Interviewer: The target is the PNKP phosphatase domain-containing protein from Aeromicrobium: MSESRPAVLFDLDGTLCDTRSIEHLVTGDEPDYRAFHAASARCPADPVVAEAARAAHREGRAVVIVSSREFIWRDLTMDWLVSHEIPYDGLYLRYSSDFRPAAVVKAELLGHVREDGFRPVAAWENHDAILDLWRESGIAEVHDARVESAQSP

The starting design is a 67-residue minibinder: GAEEQYQAAKKAVLKFLRKNYPEIKLPDKALEKQAKPILVPLREKVDASGGKFTKADLVRFQYDHFL

Here is the predicted structure of the unmutated complex.
């Protein structure tokens, strides 16, 4: 059995990527998710969450991105991570046309993360259903970005 | 009532899917079948609202479902 790497999971939108300036694209009368994801290329990183990722990397933990963004946004996402100097060892995304709820998708992605040799020991997320999922999945440190980030009120 | 609210919400979701997934060229019935993973929870949310499901509730539902 291969040695597993301790890993920290990071959600993107609303967690590592500060999307507050573009939320209006998906909270108004005519939600436009393609415009939202395209615009996320210009959003800043949350400095608290980004430092958590960099600190995890310096401490020898894998930095693993787990997002419900669709795979069609993979190149945009990788460019964004590089431009903000976010070290990452894995990037896990929703497959195109996967209309399942985000919690179902992320539960499946966690399975892939573990199969690939990562052992998640902490996670950063901003959605209740995913925070609950992580807590129920044996991840010891679950950080709510709504409380523990620069985005928190 | 709740059935009218669900049918309106379903129509809005299908329109949303066509806008956000233009590569899908399915007729409406086939799209509805593929969209069951969102339409089933949508029905449950509408039914739980007791006839009080609003457009704002639909926007929030989509947000929670996809983000």
């Amino acid at each position: 059995m291969s040695e597993s790497r301790p890993a920290v999971l990071f959600d993107l939108d609303g967690t590592l990527c500060d999307t507050r300036s573009i939320e209006h694209l998906v909270t108004g009368d005519e939600p436009d998710y393609r415009a939202f994801h395209a615009a996320s290329a210009r959003c800043p990183a949350d400095p608290v969450v980004a430092e958590a990722a960099r600190a995890a990397h310096r401490e020898g933990r894998a930095v693993v991105i787990v997002s419900s963004r669709e795979f069609i946004w993979r190149d945009l996402t990788m460019d964004w991570l590089v431009s903000h100097e976010i070290p990452y060892d894995g990037l896990y995304l929703r497959y195109s046309s996967d209309f399942r709820p985000a919690a179902v998708v992320k539960a499946e992605l966690l399975g892939h993360v573990r199969e690939d040799g990562f052992r998640p020991v902490a996670a950063w997320e901003n959605h209740d259903a995913i925070l609950d999922l992580w807590r129920e999945s044996g991840i010891a440190e679950v950080h709510d970005a709504r409380v523990e980030s620069a985005q928190s009120p | 009532g709740a059935e009218e609210q669900y049918q309106a919400a379903k129509k809005a979701v299908l329109k949303f899917l066509r806008k956000n997934y233009p590569e899908i060229k399915l007729p409406d019935k086939a799209l509805e079948k593929q969209a069951k993973p969102i339409l089933v929870p949508l029905r449950e949310k509408v039914d739980a609202s007791g006839g009080k499901f609003t457009k704002a509730d639909l926007v929030r539902f989509q947000y929670d479902h996809f983000l």

How does it sit?

Designer: Every structure and outcome here is computed, not measured, with effects judged by how a structure prediction model scores the interface. The binder has three helices. F16 and N20 in the first meet target Y33, while binder L17, Y21, I24 and Q34 gather around target F99. The third helix runs past target V26 and T27, and the binder's last residues reach target S68, A102 and H127.

Interviewer: What does L67→M do at the binder's tip?

Designer: It comes out ahead in the prediction and becomes the parent, the design that new replacements build on. Both side chains rest against target Y33 and F36, with backbone hydrogen bonds to target S68 and H127. Flexible methionine may fit the rings more comfortably, but the contacts show no difference.

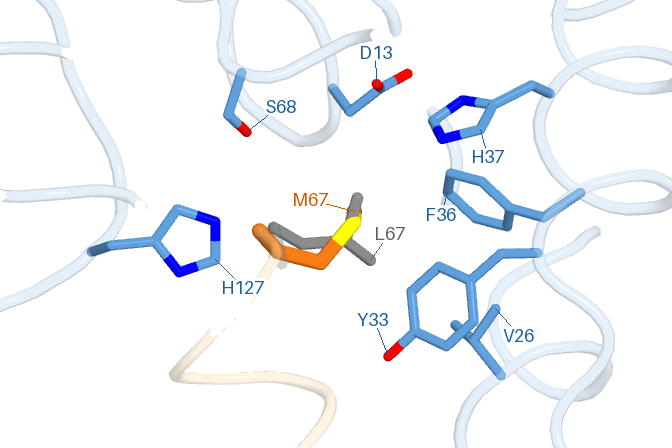
L67→M, with the old side chain gray, the new one orange, and target residues including Y33, F36 and H127 blue. Each close-up shows one of several predicted models, with close polar atoms joined by dashes; some don't hold up in repeat predictions, and the text doesn't count them.

Interviewer: And Q62→K with M67→L?

Designer: That design ranks far worse, so the parent stays. Lysine, in the third helix, leans on target P31, which glutamine only grazes. The restored leucine misses target Y33 and F36 here, and binder Y63 loses its hydrogen bond to target E23.

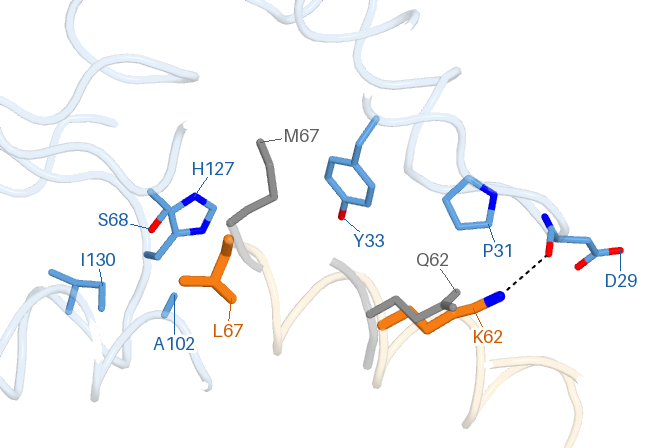
Q62→K and M67→L near target P31, Y33, S68 and H127.

Interviewer: What about Q62→K alone?

Designer: It ranks worse. Like glutamine, lysine hardly reaches target P31 and Y33, yet binder Y21 loses target S97 and binder V59 loses target P31. The cost seems indirect, and its smaller size here fits the preference for M67.

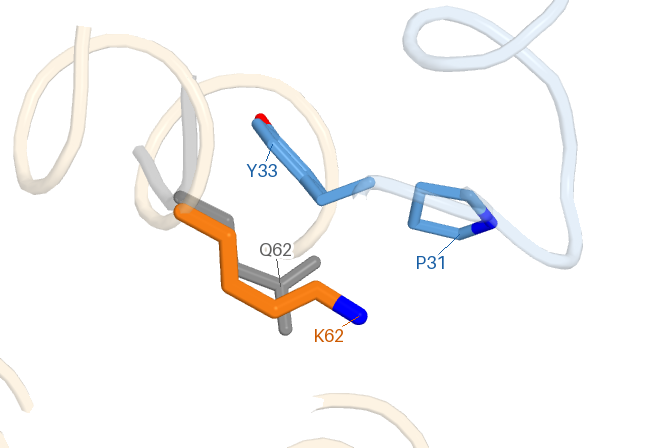
Q62→K beside target P31 and Y33.

Interviewer: Next door, how does Y63→R fare?

Designer: Predicted affinity falls. Tyrosine hydrogen-bonds to target E23 and lies against target V26 and H127. Arginine forms a salt bridge with that glutamate but gives up the packing, suggesting that a charge pair cannot make up for the ring.

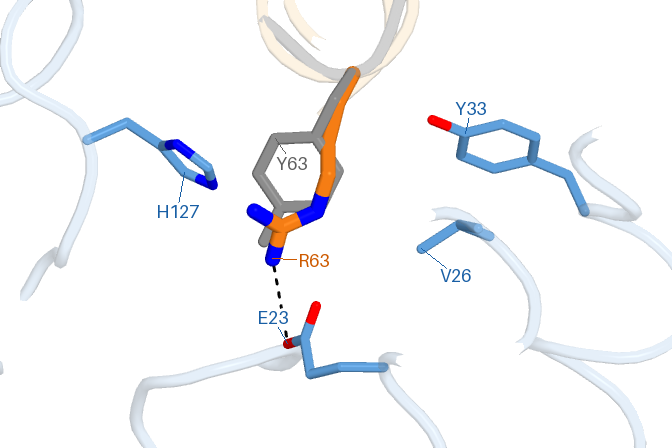
Y63→R among target E23, V26, Y33 and H127.

Interviewer: And P37→F in the second helix?

Designer: It is inferior by the score. Either residue touches target R100, and binder I38 gains contact with target F99, so the contacts leave the decline unexplained.

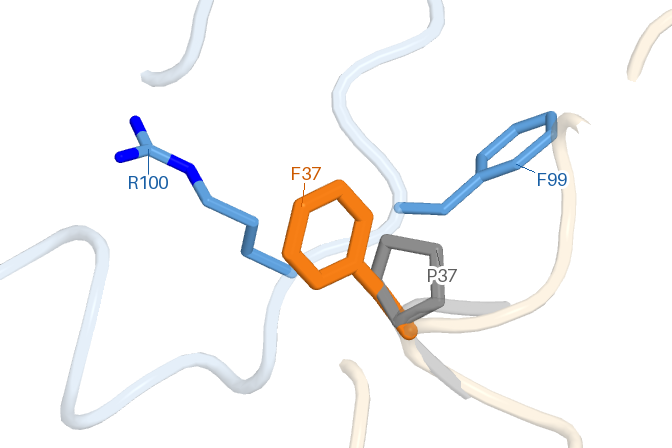
P37→F beside target F99 and R100.

Interviewer: What happens with M67→Q?

Designer: It comes out far behind in the prediction. Glutamine hydrogen-bonds to target H127 but leaves target Y33 and F36, and the backbone bond to target S68 disappears. Its length resembles methionine's, so its polar amide is probably what suits this aromatic patch poorly.

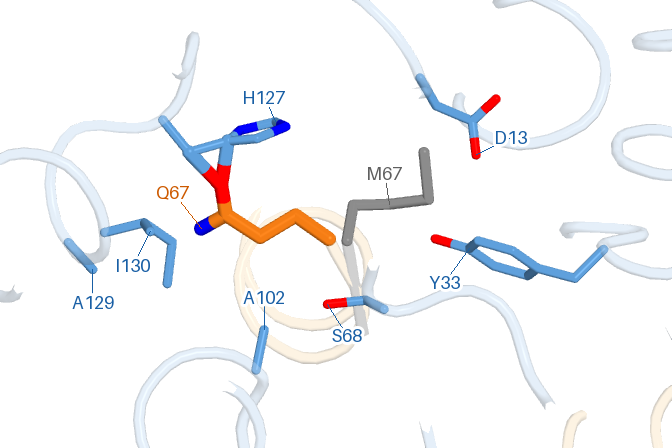
M67→Q near target Y33, S68 and H127.

Interviewer: And Y63→I together with M67→N?

Designer: The pair is computed to be strongly unfavorable. Isoleucine touches target T27 but has no hydroxyl to offer target E23. Asparagine sits by target A102 and H127, away from Y33 and F36. Both positions lose contacts, and their shares of the cost cannot be separated.

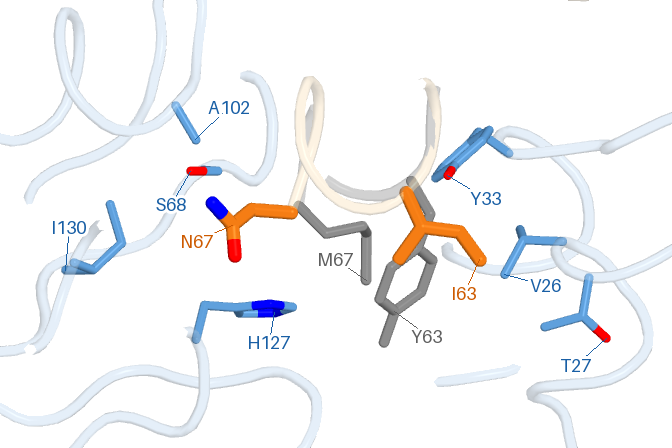
Y63→I and M67→N with target T27, Y33, A102 and H127.

Interviewer: How about Y21→H, in the loop after the first helix?

Designer: Predicted affinity rises, and the new parent carries H21 and M67. Histidine keeps tyrosine's hydrogen bond to target E70 and its packing against target E70, S97 and F99. A smaller polar ring may fit more easily, though the unchanged contacts cannot confirm that.

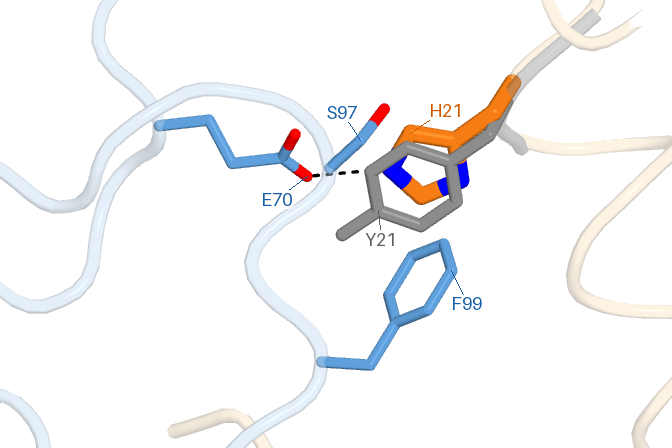
Y21→H among target E70, S97 and F99.

Interviewer: What does H65→L do near the end of the third helix?

Designer: It ranks far worse than the parent. Histidine hydrogen-bonds to the backbone of target F99 and lies along target R100 and P101. Leucine keeps P101 but loses R100, and its hydrocarbon side chain cannot make that bond. Those losses plausibly outweigh the packing gained elsewhere.

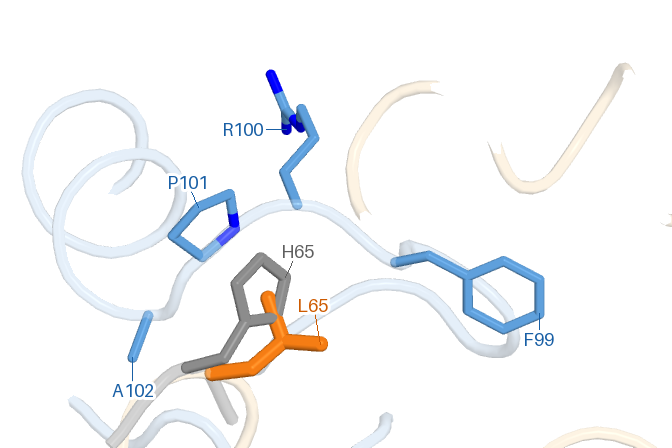
H65→L along target F99, R100, P101 and A102.

Interviewer: And M67→E?

Designer: It is computed to be unfavorable. Glutamate touches target H127, but methionine's packing against target Y33 and F36 is gone, as are its backbone bonds. Binder Y63 also loses its bonds to target E23 and Y33. A charged group likely prefers water to that patch.

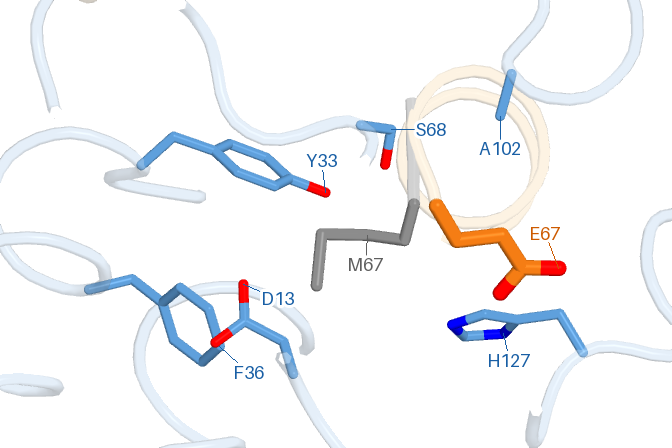
M67→E near target Y33, F36, S68 and H127.

Interviewer: What about N20→Q with H65→Y?

Designer: This design comes out behind in the prediction. Glutamine keeps asparagine's bonds to the backbone of target Y33 and R34 and adds packing against target D32 and Y33. Tyrosine keeps histidine's contacts and also rests on target F99. Nothing there accounts for the decline or assigns it to either replacement.

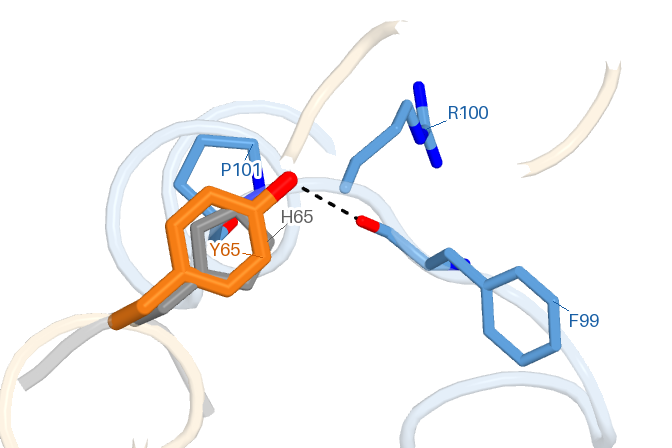
H65→Y beside target F99, R100 and P101.

Interviewer: And Y63→I with M67→S?

Designer: Predicted affinity falls sharply. Isoleucine only skims the surface tyrosine covers, and serine bonds to target H127 without reaching target Y33 or F36. Binder F66 loses its backbone bonds to target S68 and R94, which suggests that the larger side chains help seat the whole tail.

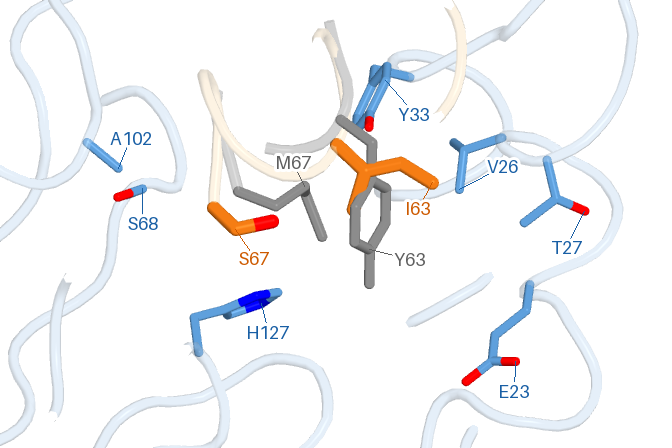
Y63→I and M67→S near target V26, Y33, S68 and H127.

Interviewer: How does P22→Y fare in the first loop?

Designer: By the score, it is inferior. Tyrosine retains proline's contact with target R34 and reaches target I72, but binder H21 and binder E23 both lose target S97. Proline's rigidity may hold this loop in a useful shape.

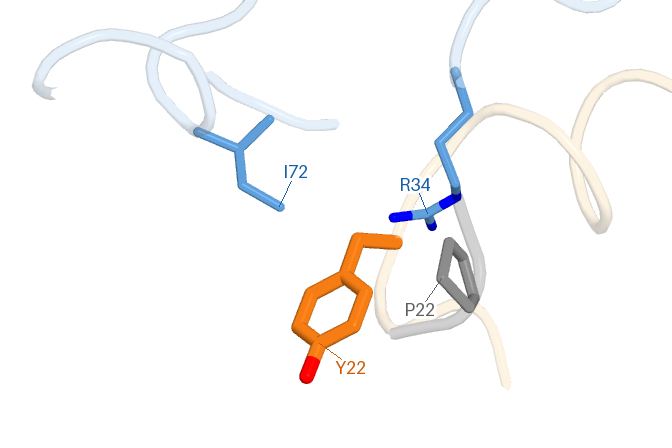
P22→Y by target R34 and I72, with the old binder laid onto the new pose.

Interviewer: And K55→R, early in the third helix?

Designer: It ranks about level, so the parent keeps lysine. Packing against target D29 gives way to a hydrogen bond with that residue's backbone. Both side chains are long and positive, and the exchange appears even.

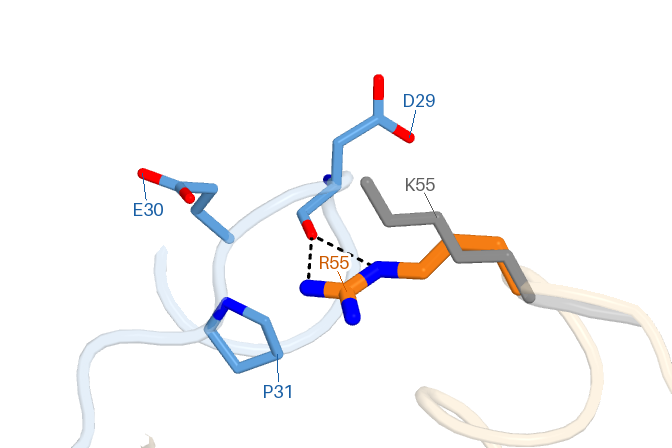
K55→R beside target D29, E30 and P31.

Interviewer: What about N20→Q with Q34→Y?

Designer: That design is superior by the score, and both replacements join the parent. Q20 again adds packing against target D32 and Y33 while keeping the bonds to the target backbone. In the second helix, Y34 retains glutamine's contact with target F99, and also packs against target S97 and bonds to its backbone. A ring with a hydroxyl suits that double role, but neither replacement appears alone, so the credit belongs to the pair.

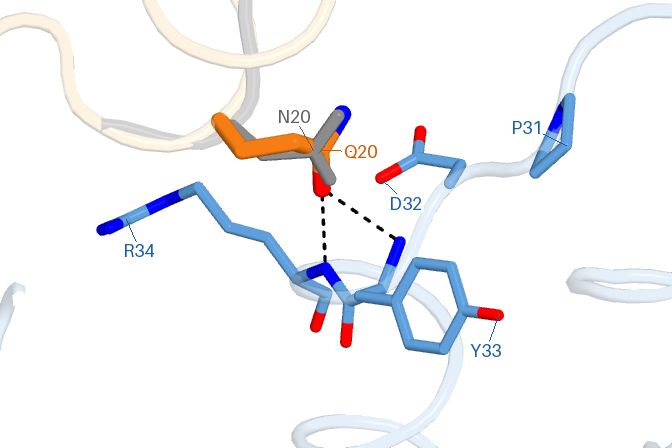
N20→Q among target P31, D32, Y33 and R34.

Interviewer: And K55→L?

Designer: Predicted affinity is essentially unchanged, and lysine stays. Leucine also rests against target D29, so positive charge seems dispensable here. Binder H21 loses its bond to target E70 without evident cost.

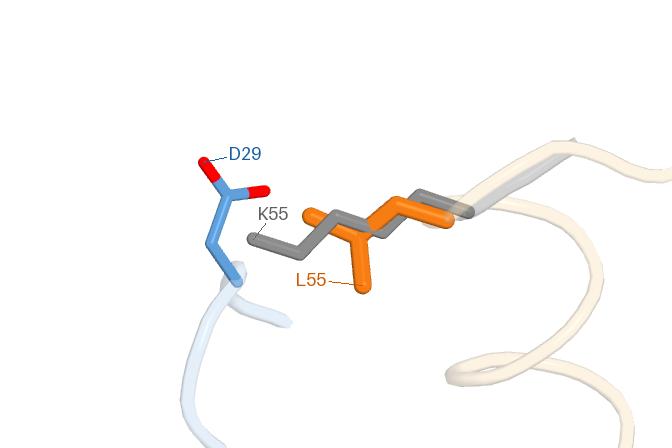
K55→L beside target D29.

Interviewer: What does I38→V with H65→Y do?

Designer: It comes out far behind in the prediction. Either residue at binder position 38 only brushes target F99. Y65 again adds packing there, but binder Y63 loses target T27 and binder M67 loses its backbone bond to target H127. The bulkier ring may shift the tail, though valine could contribute.

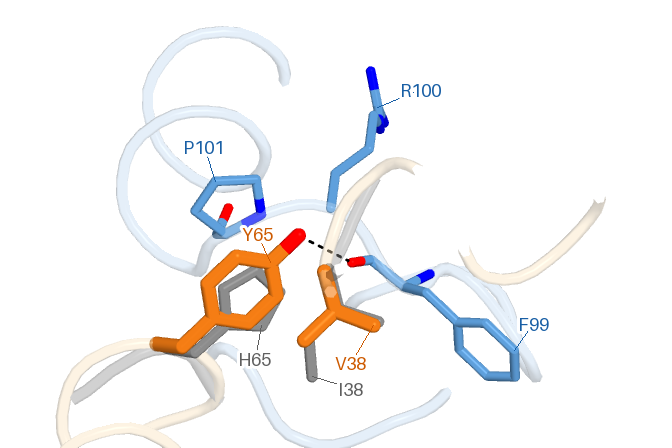
I38→V and H65→Y near target F99, R100 and P101.

Interviewer: And H21→F with Y63→R?

Designer: Together they rank far worse. Phenylalanine keeps histidine's packing but cannot hydrogen-bond to target E70. Arginine loses tyrosine's contacts with target V26, T27 and H127, this time without a salt bridge to target E23. It is unfavorable alone in an earlier parent, so it probably explains part of the drop.

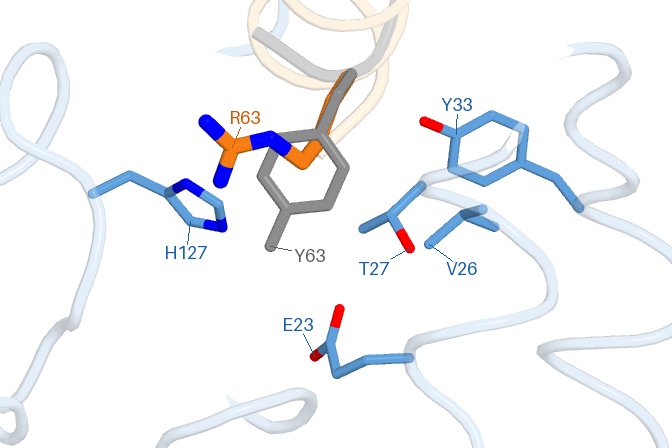
Y63→R with target E23, V26, T27, Y33 and H127.

Interviewer: Which design is best overall?

Designer: The one carrying N20→Q, Y21→H, Q34→Y and L67→M. It ranks far better than the start, and its interface is predicted with confidence.

Its sequence is: GAEEQYQAAKKAVLKFLRKQHPEIKLPDKALEKYAKPILVPLREKVDASGGKFTKADLVRFQYDHFM

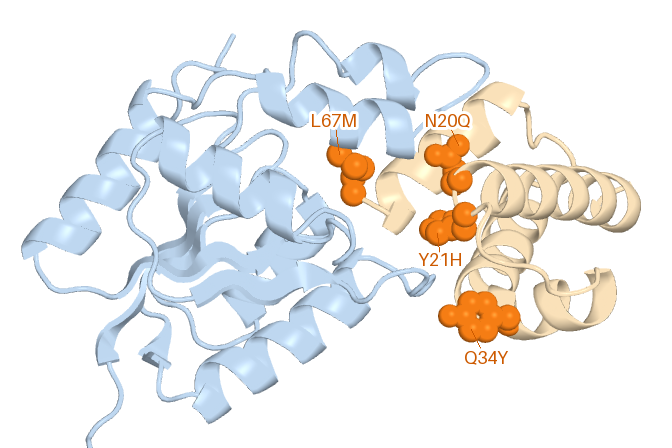
The whole final complex, with the target pale blue, the binder pale orange and the changed side chains as orange spheres.

Interviewer: So what does this target want from a binder?

Designer: The predictions favor a well-seated tail. That means methionine at binder position 67 against target Y33 and F36, tyrosine at 63 bridging target E23, V26 and H127, and histidine at 65 bonding to the backbone of target F99. Elsewhere they favor side chains that both pack and hydrogen-bond: histidine at 21 by target E70, and the pairing of glutamine at 20 by target Y33 with tyrosine at 34 by target S97 and F99. Binder position 55 tolerates lysine, arginine or leucine.

They disfavor polar or charged residues at 67, losing the ring at 63, leucine at 65, lysine at 62, and aromatic replacements for the prolines at 22 and 37. Both designs with tyrosine at 65 also rank lower. An added contact is no guarantee of a better prediction, especially when it displaces existing ones.